Designing a minibinder for an Apilactobacillus PemK/MazF toxin

A tyrosine on a short helix stands out at this site, flanked by a threonine and a nonpolar patch of methionine, proline and leucines. It belongs to the target, a PemK/MazF family toxin from a type II toxin-antitoxin system of Apilactobacillus.

Target sequence: MQNFHFPQGSIIWIDMDPSLGVEQKGRRPALVISTEKVYKYAGLCEVLPITSSNSTYVLKMPLNVSLSDGLKTKGTILVGHGRSIDLSQRNPKYIEMVDESILDDVLNKKHLLYFDN

Starting 80-residue binder: FEELFQRILSSTDKAERRRLVLEFGLKFIEEDRRKGFSPEDVIEDVEEVKDVLSQIMSNRFGEDVQDIMDEIMAEARKLQ

Predicted starting complex, target first:
């Protein structure tokens, strides 16, 4: 699966496939939070979706992390919506790396979902 | 929102935590209505809140809060 390795902290375009509910189509940006080790052994990648929505959930949920102004990608990282996916079926395309502070904030907030410290 | 979220995360009393979770979810409805969102948009927004709160309560505290989530959704559906 070497063709689909994207480092932790990369923003990628991916295809969303249809699932439950209404139409869920189109390419969306997502942040890779899994490590190279996970990708090498499982061929899977954990990603967090990025949205430009201005809903109250997106803007006010403390878990969510806004992208910095200097990035090409705009929007908010939805930390509570992680998916472990096989990128080979999602037509991934690299966009950019987030800065280390955003990645650290995201990983800390992801940690809050499971641990009380 | 931040204060309530932190109070939930730091809570040690189950009854208090459940009350805070309800208050937190209802606050999203209140804000959406204040902003003039349609009833359909409020429901969509609150579905996201429900998913995240359910994850936190299950993973971090080992607690099933479906009854609280049902109450939040019922409130979201009450008004036009």
């Amino acid at each position: 699966m070497q063709n689909f390795h994207f480092p932790q902290g990369s923003i990628i375009w991916i295809d969303m496939d249809p699932s439950l509910g209404v139409e869920q189509k189109g390419r969306r940006p997502a942040l890779v939070i899994s490590t190279e080790k996970v990708y090498k052994y499982a061929g899977l990648c954990e990603v967090l979706p990025i949205t430009s929505s201005n809903s109250t959930y997106v803007l006010k949920m403390p878990l969510n992390v806004s992208l910095s102004d200097g990035l090409k990608t705009k929007g908010t990282i939805l930390v509570g919506h992680g998916r472990s996916i096989d990128l080979s079926q999602r037509n991934p395309k690299y966009i950019e790396m987030v800065d280390e502070s955003i990645l650290d904030d995201v990983l800390n907030k992801k940690h809050l979902l499971y641990f009380d410290n | 929102f931040e204060e309530l979220f932190q109070r939930i995360l730091s809570s040690t009393d189950k009854a208090e935590r459940r009350r805070l979770v309800l208050e937190f979810g209802l606050k999203f409805i209140e804000e959406d209505r204040r902003k003039g969102f349609s009833p359909e948009d409020v429901i969509e927004d609150v579905e996201e809140v429900k998913d995240v709160l359910s994850q936190i309560m299950s993973n971090r505290f080992g607690e099933d809060v479906q009854d609280i989530m049902d109450e939040i959704m019922a409130e979201a559906r009450k008004l036009q």

The structures and binding effects here are computed, so treat them as plausible guesses rather than measurements. Each round makes one or more swaps in the baseline, the best binder so far, and is judged against it. Swaps always refer to binder positions, and target residues are labelled as such.

Round 1. Problem: Binder Glu31, in helix 2, rests against target Thr56. Is complex formation predicted to be favoured or disfavoured by E31D? Solution: Disfavoured, so the swap is dropped. The shorter Asp31 keeps the contact and adds a hydrogen bond to Thr56, while binder Phe28 loses target Lys60. These mixed changes do not clearly explain the decline.

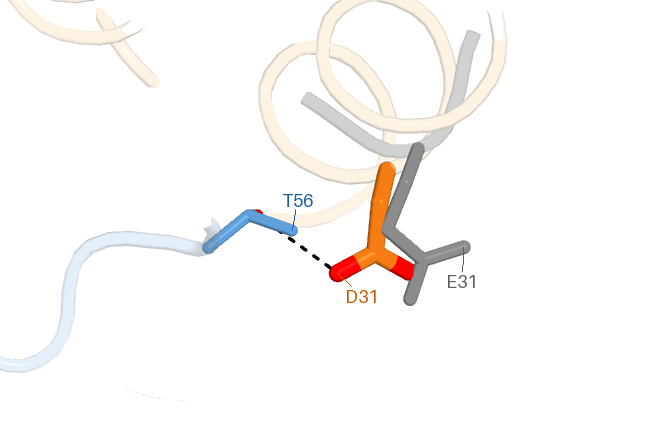
E31D beside target Thr56, with the old side chain gray, the new one orange and target residues blue. Each close-up shows one of several predicted models, with close polar atoms joined by dashes; the text goes by what most predictions agree on, which may be fewer bonds.

Round 2. Problem: Binder Phe1, in the N-terminal loop, lies against target Lys60, and Lys35 in helix 2 grazes target Thr56. Is the predicted effect of F1A with K35A on affinity positive, negative or null? Solution: Strongly negative. The binder can no longer be placed reliably on the target. Losing the phenyl ring may matter, but neither swap is tested alone.

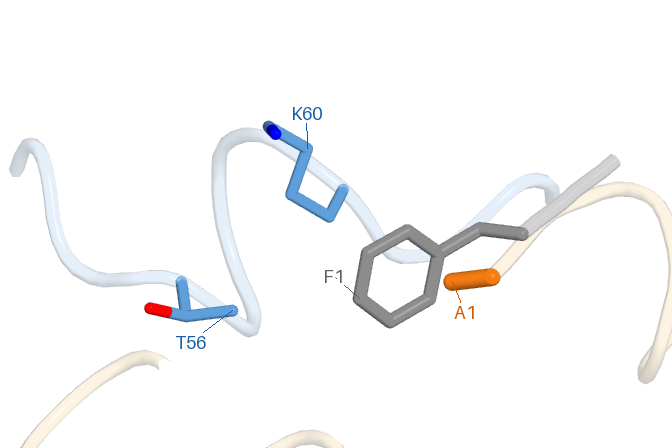
F1A near target Thr56 and Lys60.

Round 3. Problem: In binder helix 2, Phe28 touches target Thr56, Tyr57, Lys60 and Met61, while Arg33 has no lasting target contact. Assume F28L and R33K are introduced. Is binding predicted to drop? Solution: No, it stays about level, and the baseline stands. Leu28 reaches only Thr56 and Tyr57, but binder Phe5 picks up Met61, perhaps compensating for the smaller side chain.

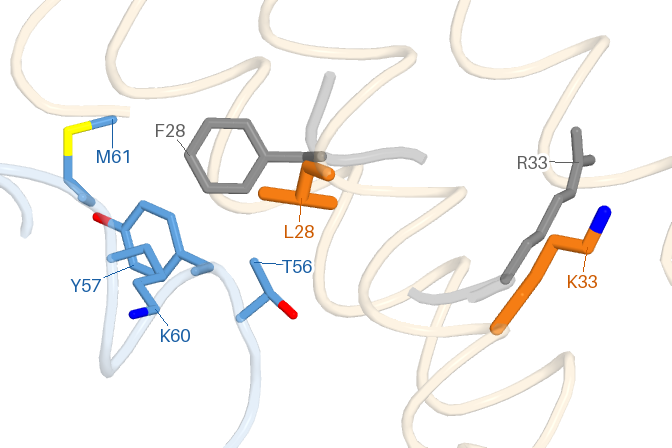
F28L and R33K, with target Thr56, Tyr57, Lys60 and Met61.

Round 4. Problem: Binder Phe5, in helix 1, covers target Pro62 and Leu63. Can you tell whether F5L improves or worsens predicted binding? Solution: It worsens it. Leu5 holds Pro62 but loses Leu63, suggesting that the ring's reach helps span this nonpolar patch.

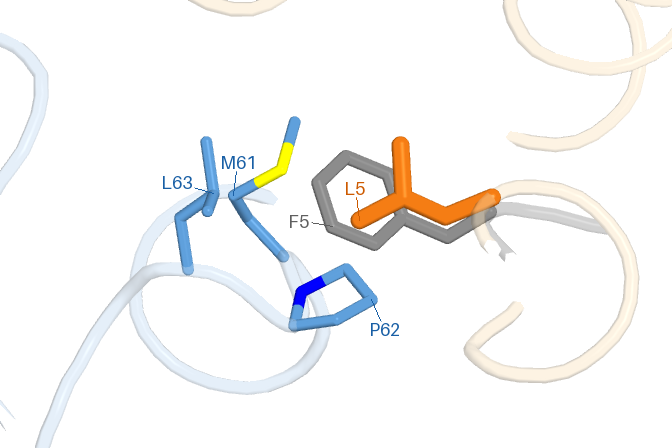
F5L beside target Met61, Pro62 and Leu63.

Round 5. Problem: In binder helix 3, Glu48 leans on target Tyr57 and hydrogen-bonds to target His81, while Ile56 meets target Leu113. Do E48I and I56F favour or disfavour the modelled complex? Solution: Neither; formation is about unchanged. Ile48 keeps Tyr57 but loses His81, and Phe56 only skims target Leu112 and Leu113. The added hydrophobic surface apparently finds little to cover.

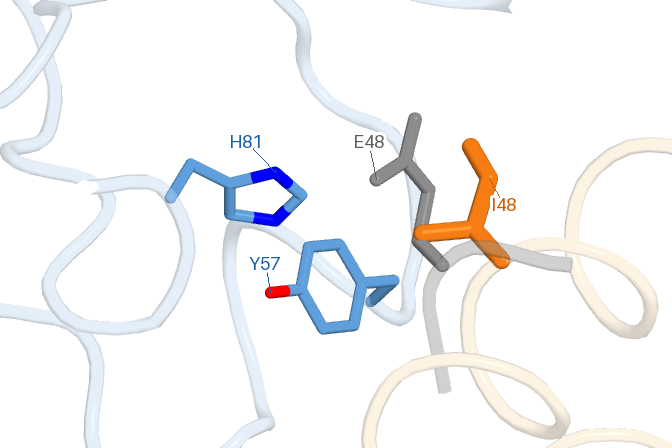
E48I with target Tyr57 and His81.

Round 6. Problem: Binder Glu48 contacts target Tyr57 and His81, and Asn59, further along helix 3, touches target Tyr114. Is the expected effect of E48I with N59F on affinity positive, negative or null? Solution: Roughly null. Ile48 again gives up His81, and Phe59 stays against Tyr114. Pairing aromatic rings brings no evident gain in this combination.

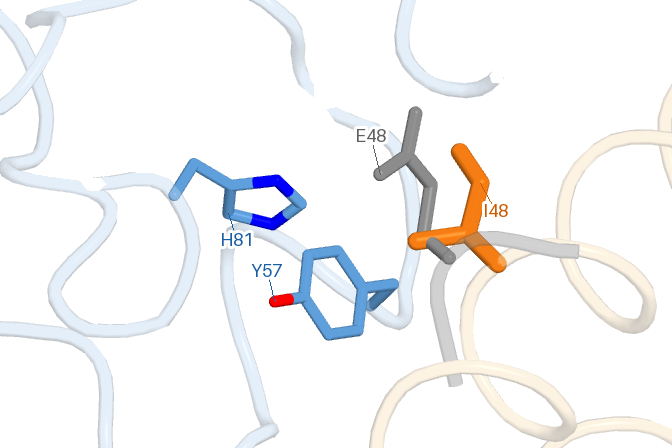
E48I next to target Tyr57 and His81.

Round 7. Problem: Binder Glu2, in helix 1, touches target Pro62, and Val52 in helix 3 sits against target Tyr57 and Met61. Assume E2V and V52W are introduced. Is binding predicted to drop? Solution: Yes, sharply, and no dependable bound arrangement emerges. Tryptophan may be too bulky for the valine's space, though E2V could also contribute.

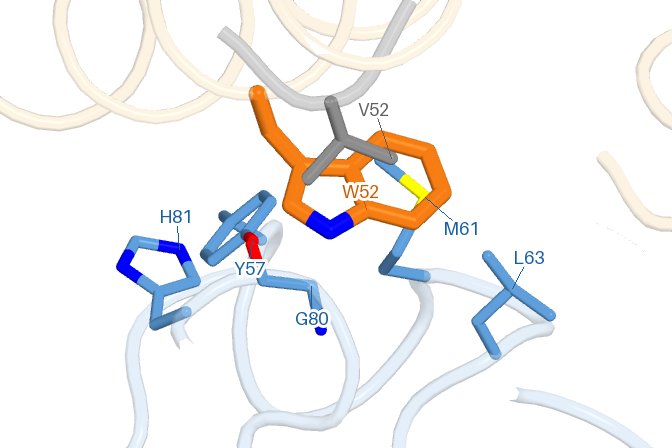
V52W among target Tyr57, Met61, Leu63, Gly80 and His81.

Round 8. Problem: Binder Phe28 lies on target Thr56, Tyr57, Lys60 and Met61, and binder Glu31 also meets Thr56. Can you tell whether F28Y with E31Y improves or worsens predicted binding? Solution: It worsens it greatly, leaving the binder's placement uncertain. Tyrosines a helical turn apart might crowd Thr56, but there are no trustworthy contacts to check.

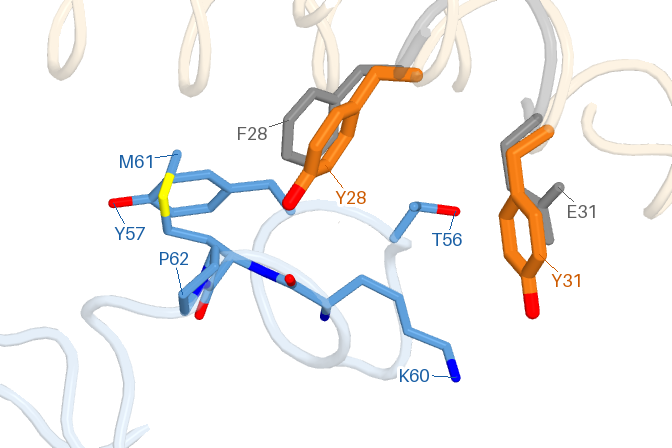
F28Y and E31Y, with target Thr56, Tyr57, Lys60, Met61 and Pro62.

Round 9. Problem: Binder Asn59 rests on target Tyr114. Is complex formation expected to be favoured or disfavoured by N59H? Solution: Neither, so the starting design remains the baseline. His59 touches the same tyrosine, suggesting that this contact does not require an amide.

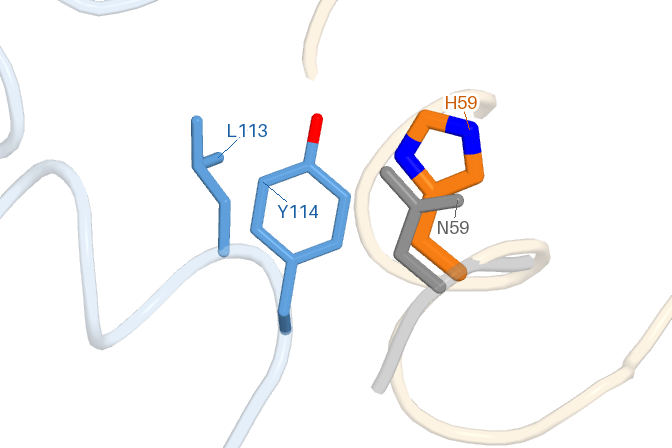
N59H beside target Leu113 and Tyr114.

Round 10. Problem: Binder Glu48 lies along target Tyr57 and hydrogen-bonds to target His81. Is the computed effect of E48M on affinity positive, negative or null? Solution: Positive, and E48M enters the baseline. Met48 trades the hydrogen bond for packing against both rings, and binder Phe37 gains target Ser55. A long, flexible, nonpolar chain probably spans the rings better than branched isoleucine, which misses His81, and avoids burying a charge.

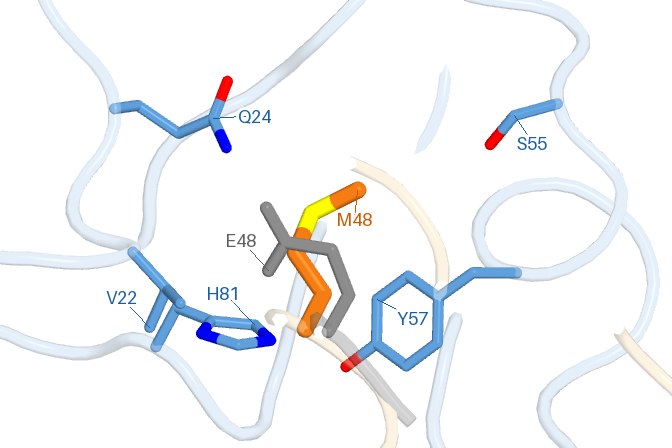
E48M with target residues including Ser55, Tyr57 and His81.

Round 11. Problem: Binder Phe24, in helix 2, touches target Met61. Assume F24W is introduced. Is binding predicted to drop? Solution: Yes, it is. Trp24 reaches target Pro62 as well, but binder Phe28 loses Met61. The larger ring may gain its contact at a neighbour's expense.

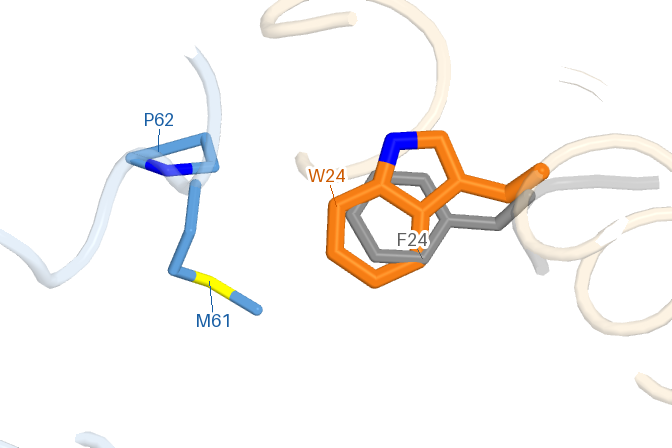
F24W beside target Met61 and Pro62.

Round 12. Problem: Binder Phe28 contacts target Thr56, Tyr57, Lys60 and Met61, while Asp32, also in helix 2, hydrogen-bonds to the side chain and backbone of Thr56. Does F28Y with D32N improve or worsen predicted binding? Solution: It worsens it. Tyr28 hydrogen-bonds to the backbone of Lys60 and Met61 but stops packing against Met61, and Asn32 keeps only the side-chain bond. Either the added hydroxyl or the lost charge could be responsible.

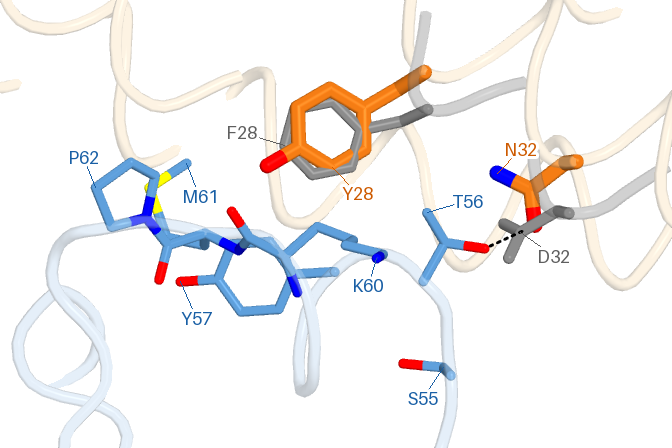
F28Y and D32N, with target residues including Thr56, Tyr57, Lys60 and Met61.

Round 13. Problem: Binder Asn59 meets target Tyr114, while Glu71 in helix 4 has no regular partner on the target. Do N59H and E71I favour or disfavour the modelled complex? Solution: Neither, and the baseline stands. His59 keeps Tyr114 and Ile71 stays out of the interface, consistent with little change.

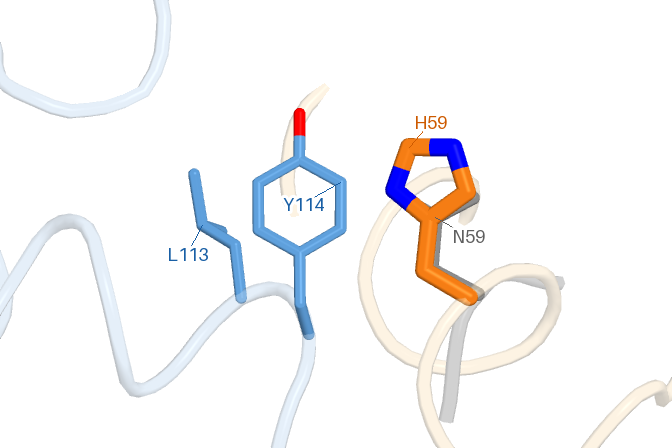
N59H near target Leu113 and Tyr114.

Round 14. Problem: Binder Lys50, in helix 3, makes no sustained target contact. Is the predicted effect of K50S on affinity positive, negative or null? Solution: About null. Ser50 does not engage the target either. Binder Asp51 loses its hydrogen bond to target His81, and binder Arg60 its salt bridge to target Asp116, so those links may be dispensable.

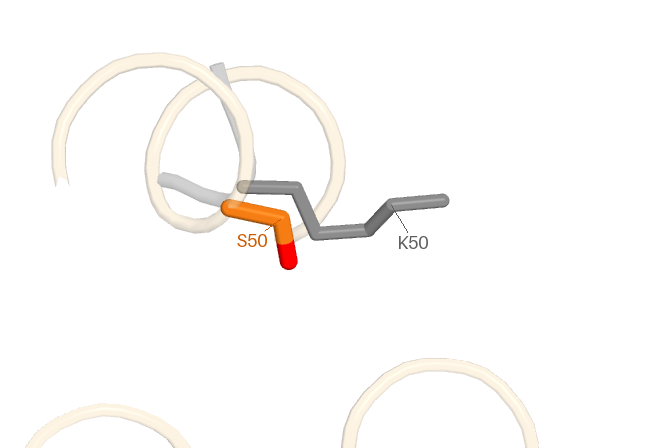
K50S, with no target residue near enough to draw.

Round 15. Problem: Binder Glu2 touches target Pro62. Binder Arg60, in helix 3, hydrogen-bonds to the backbone of target Leu112 and Phe115, lies against target Leu113 and Tyr114, and forms a salt bridge with target Asp116. Assume E2Y and R60A are introduced. Is binding predicted to drop? Solution: Yes, steeply. Tyr2 merely brushes Pro62, Ala60 hardly reaches Asp116, and binder Asn59 loses Tyr114. Removing the arginine's network is a plausible cause, although its share is not isolated.

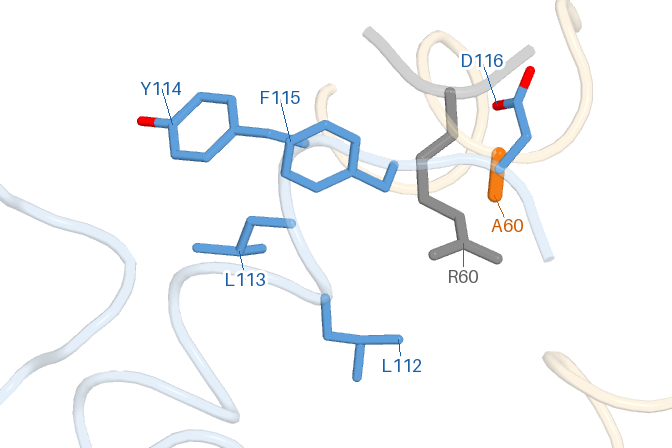
R60A beside target Leu112 through Asp116.

Round 16. Problem: Binder Phe37, in a loop, rests on target Asn54 and Ser55, while Met69 in helix 4 lacks a stable target contact. Can you tell whether F37E with M69F improves or worsens predicted binding? Solution: It improves it, and both swaps join E48M in the baseline. Neither new residue touches the target consistently, but binder Phe24 regains target Pro62 and binder Lys35 hydrogen-bonds to target Thr56. The benefit may be indirect, perhaps through helix packing, and cannot be assigned to either swap.

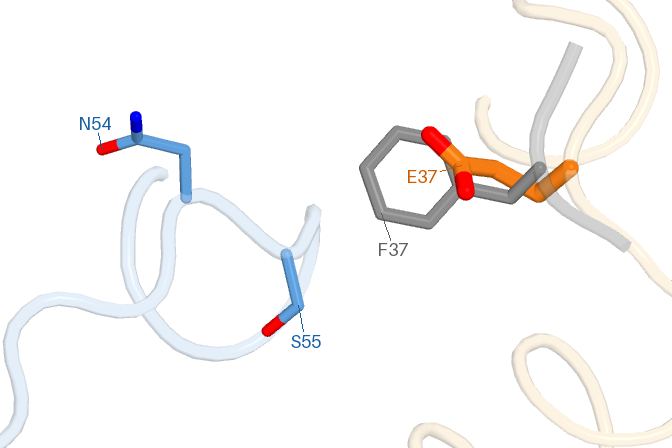
F37E near target Asn54 and Ser55.

Round 17. Problem: Binder Phe24 now covers target Met61 and Pro62, and binder Asp32 hydrogen-bonds to target Thr56. Is complex formation predicted to be favoured or disfavoured by F24W with D32S? Solution: Disfavoured. Both new residues keep those contacts, but binder Phe28 loses Met61, as with F24W alone. Binder Lys35 and Asp45 also lose hydrogen bonds to Thr56, though binder Glu37 gains some. Both swaps may contribute.

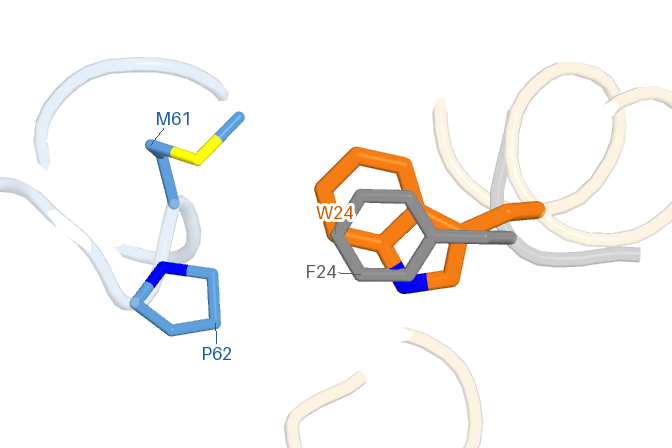
F24W with target Met61 and Pro62.

Round 18. Problem: Binder Asp32 hydrogen-bonds to target Thr56, and binder Lys50 sits outside the interface. Is the expected effect of D32S with K50S on affinity positive, negative or null? Solution: Negative. Ser32 scarcely reaches Thr56, which again exchanges its bonds to binder Lys35 and Asp45 for bonds to Glu37. Since K50S alone is neutral on an earlier baseline, losing the aspartate is the likelier cause.

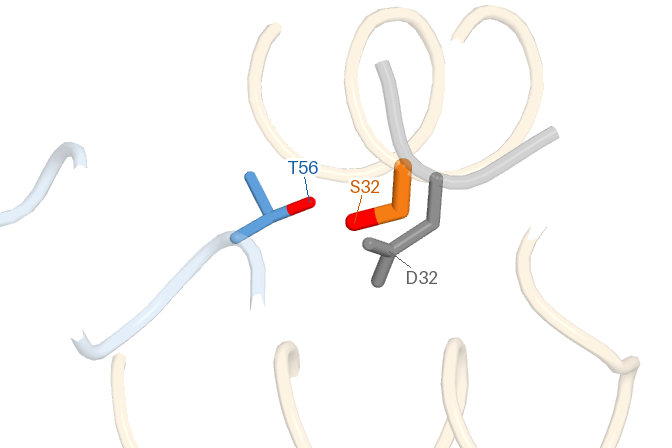
D32S beside target Thr56.

Round 19. Problem: Binder Phe28 spans target Thr56, Tyr57, Lys60 and Met61, while binder Asn59 touches target Tyr114 and hydrogen-bonds to the backbone of target Leu113. Assume F28G and N59F are introduced. Is binding predicted to drop? Solution: Yes, by a large margin. Gly28 retains only a faint contact with Thr56, and Phe59 keeps Tyr114 without the backbone bond. N59F is tolerated in round 6, so suspicion falls on glycine, which removes the side chain and may loosen the helix.

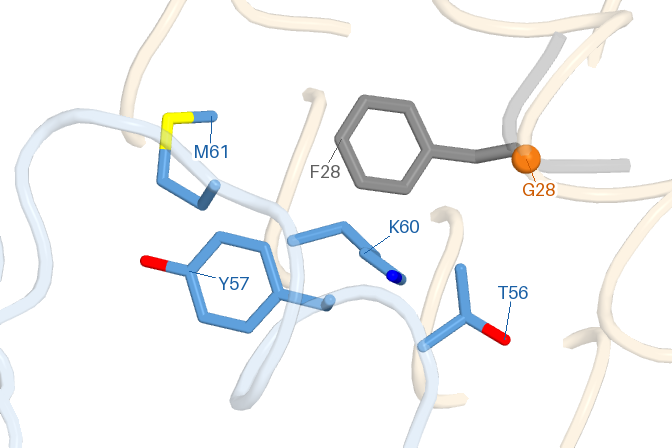
F28G with target Thr56, Tyr57, Lys60 and Met61.

The best design overall comes from round 16. It carries F37E, E48M and M69F, and is predicted to be a far better binder than the starting design.

Final sequence: FEELFQRILSSTDKAERRRLVLEFGLKFIEEDRRKGESPEDVIEDVEMVKDVLSQIMSNRFGEDVQDIFDEIMAEARKLQ

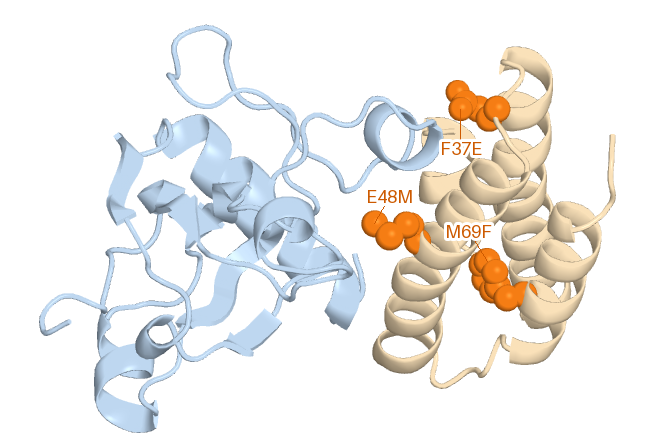
The whole final complex, with the target pale blue, the binder pale orange and side chains that differ from the start as orange spheres.

The predictions favour well-fitted nonpolar side chains around target Tyr57, Met61, Pro62 and Leu63. In the binder, these are Phe5, Phe24, Phe28 and the compact Val49 and Val52, with Met48 bridging target Tyr57 and His81. Leucine appears tolerable at position 28, and position 59 accepts histidine or phenylalanine without evident gain. Glu37 and Phe69 are favoured as a pair, apparently indirectly.

Polar contacts frame this core. The preferred binder keeps Asp32 and Asp45 hydrogen-bonded around target Thr56, and a long Arg60 reaching the backbone of target Leu112 and Phe115.

Single swaps argue against leucine at binder position 5, tryptophan at 24 and aspartate at 31. Paired swaps warn, less specifically, against stripping the side chains at 1, 28 or 60, placing tyrosine at 28 or tryptophan at 52, and replacing Asp32. Overall, the predictions favour side chains long enough to cover the target's nonpolar surface without displacing their neighbours.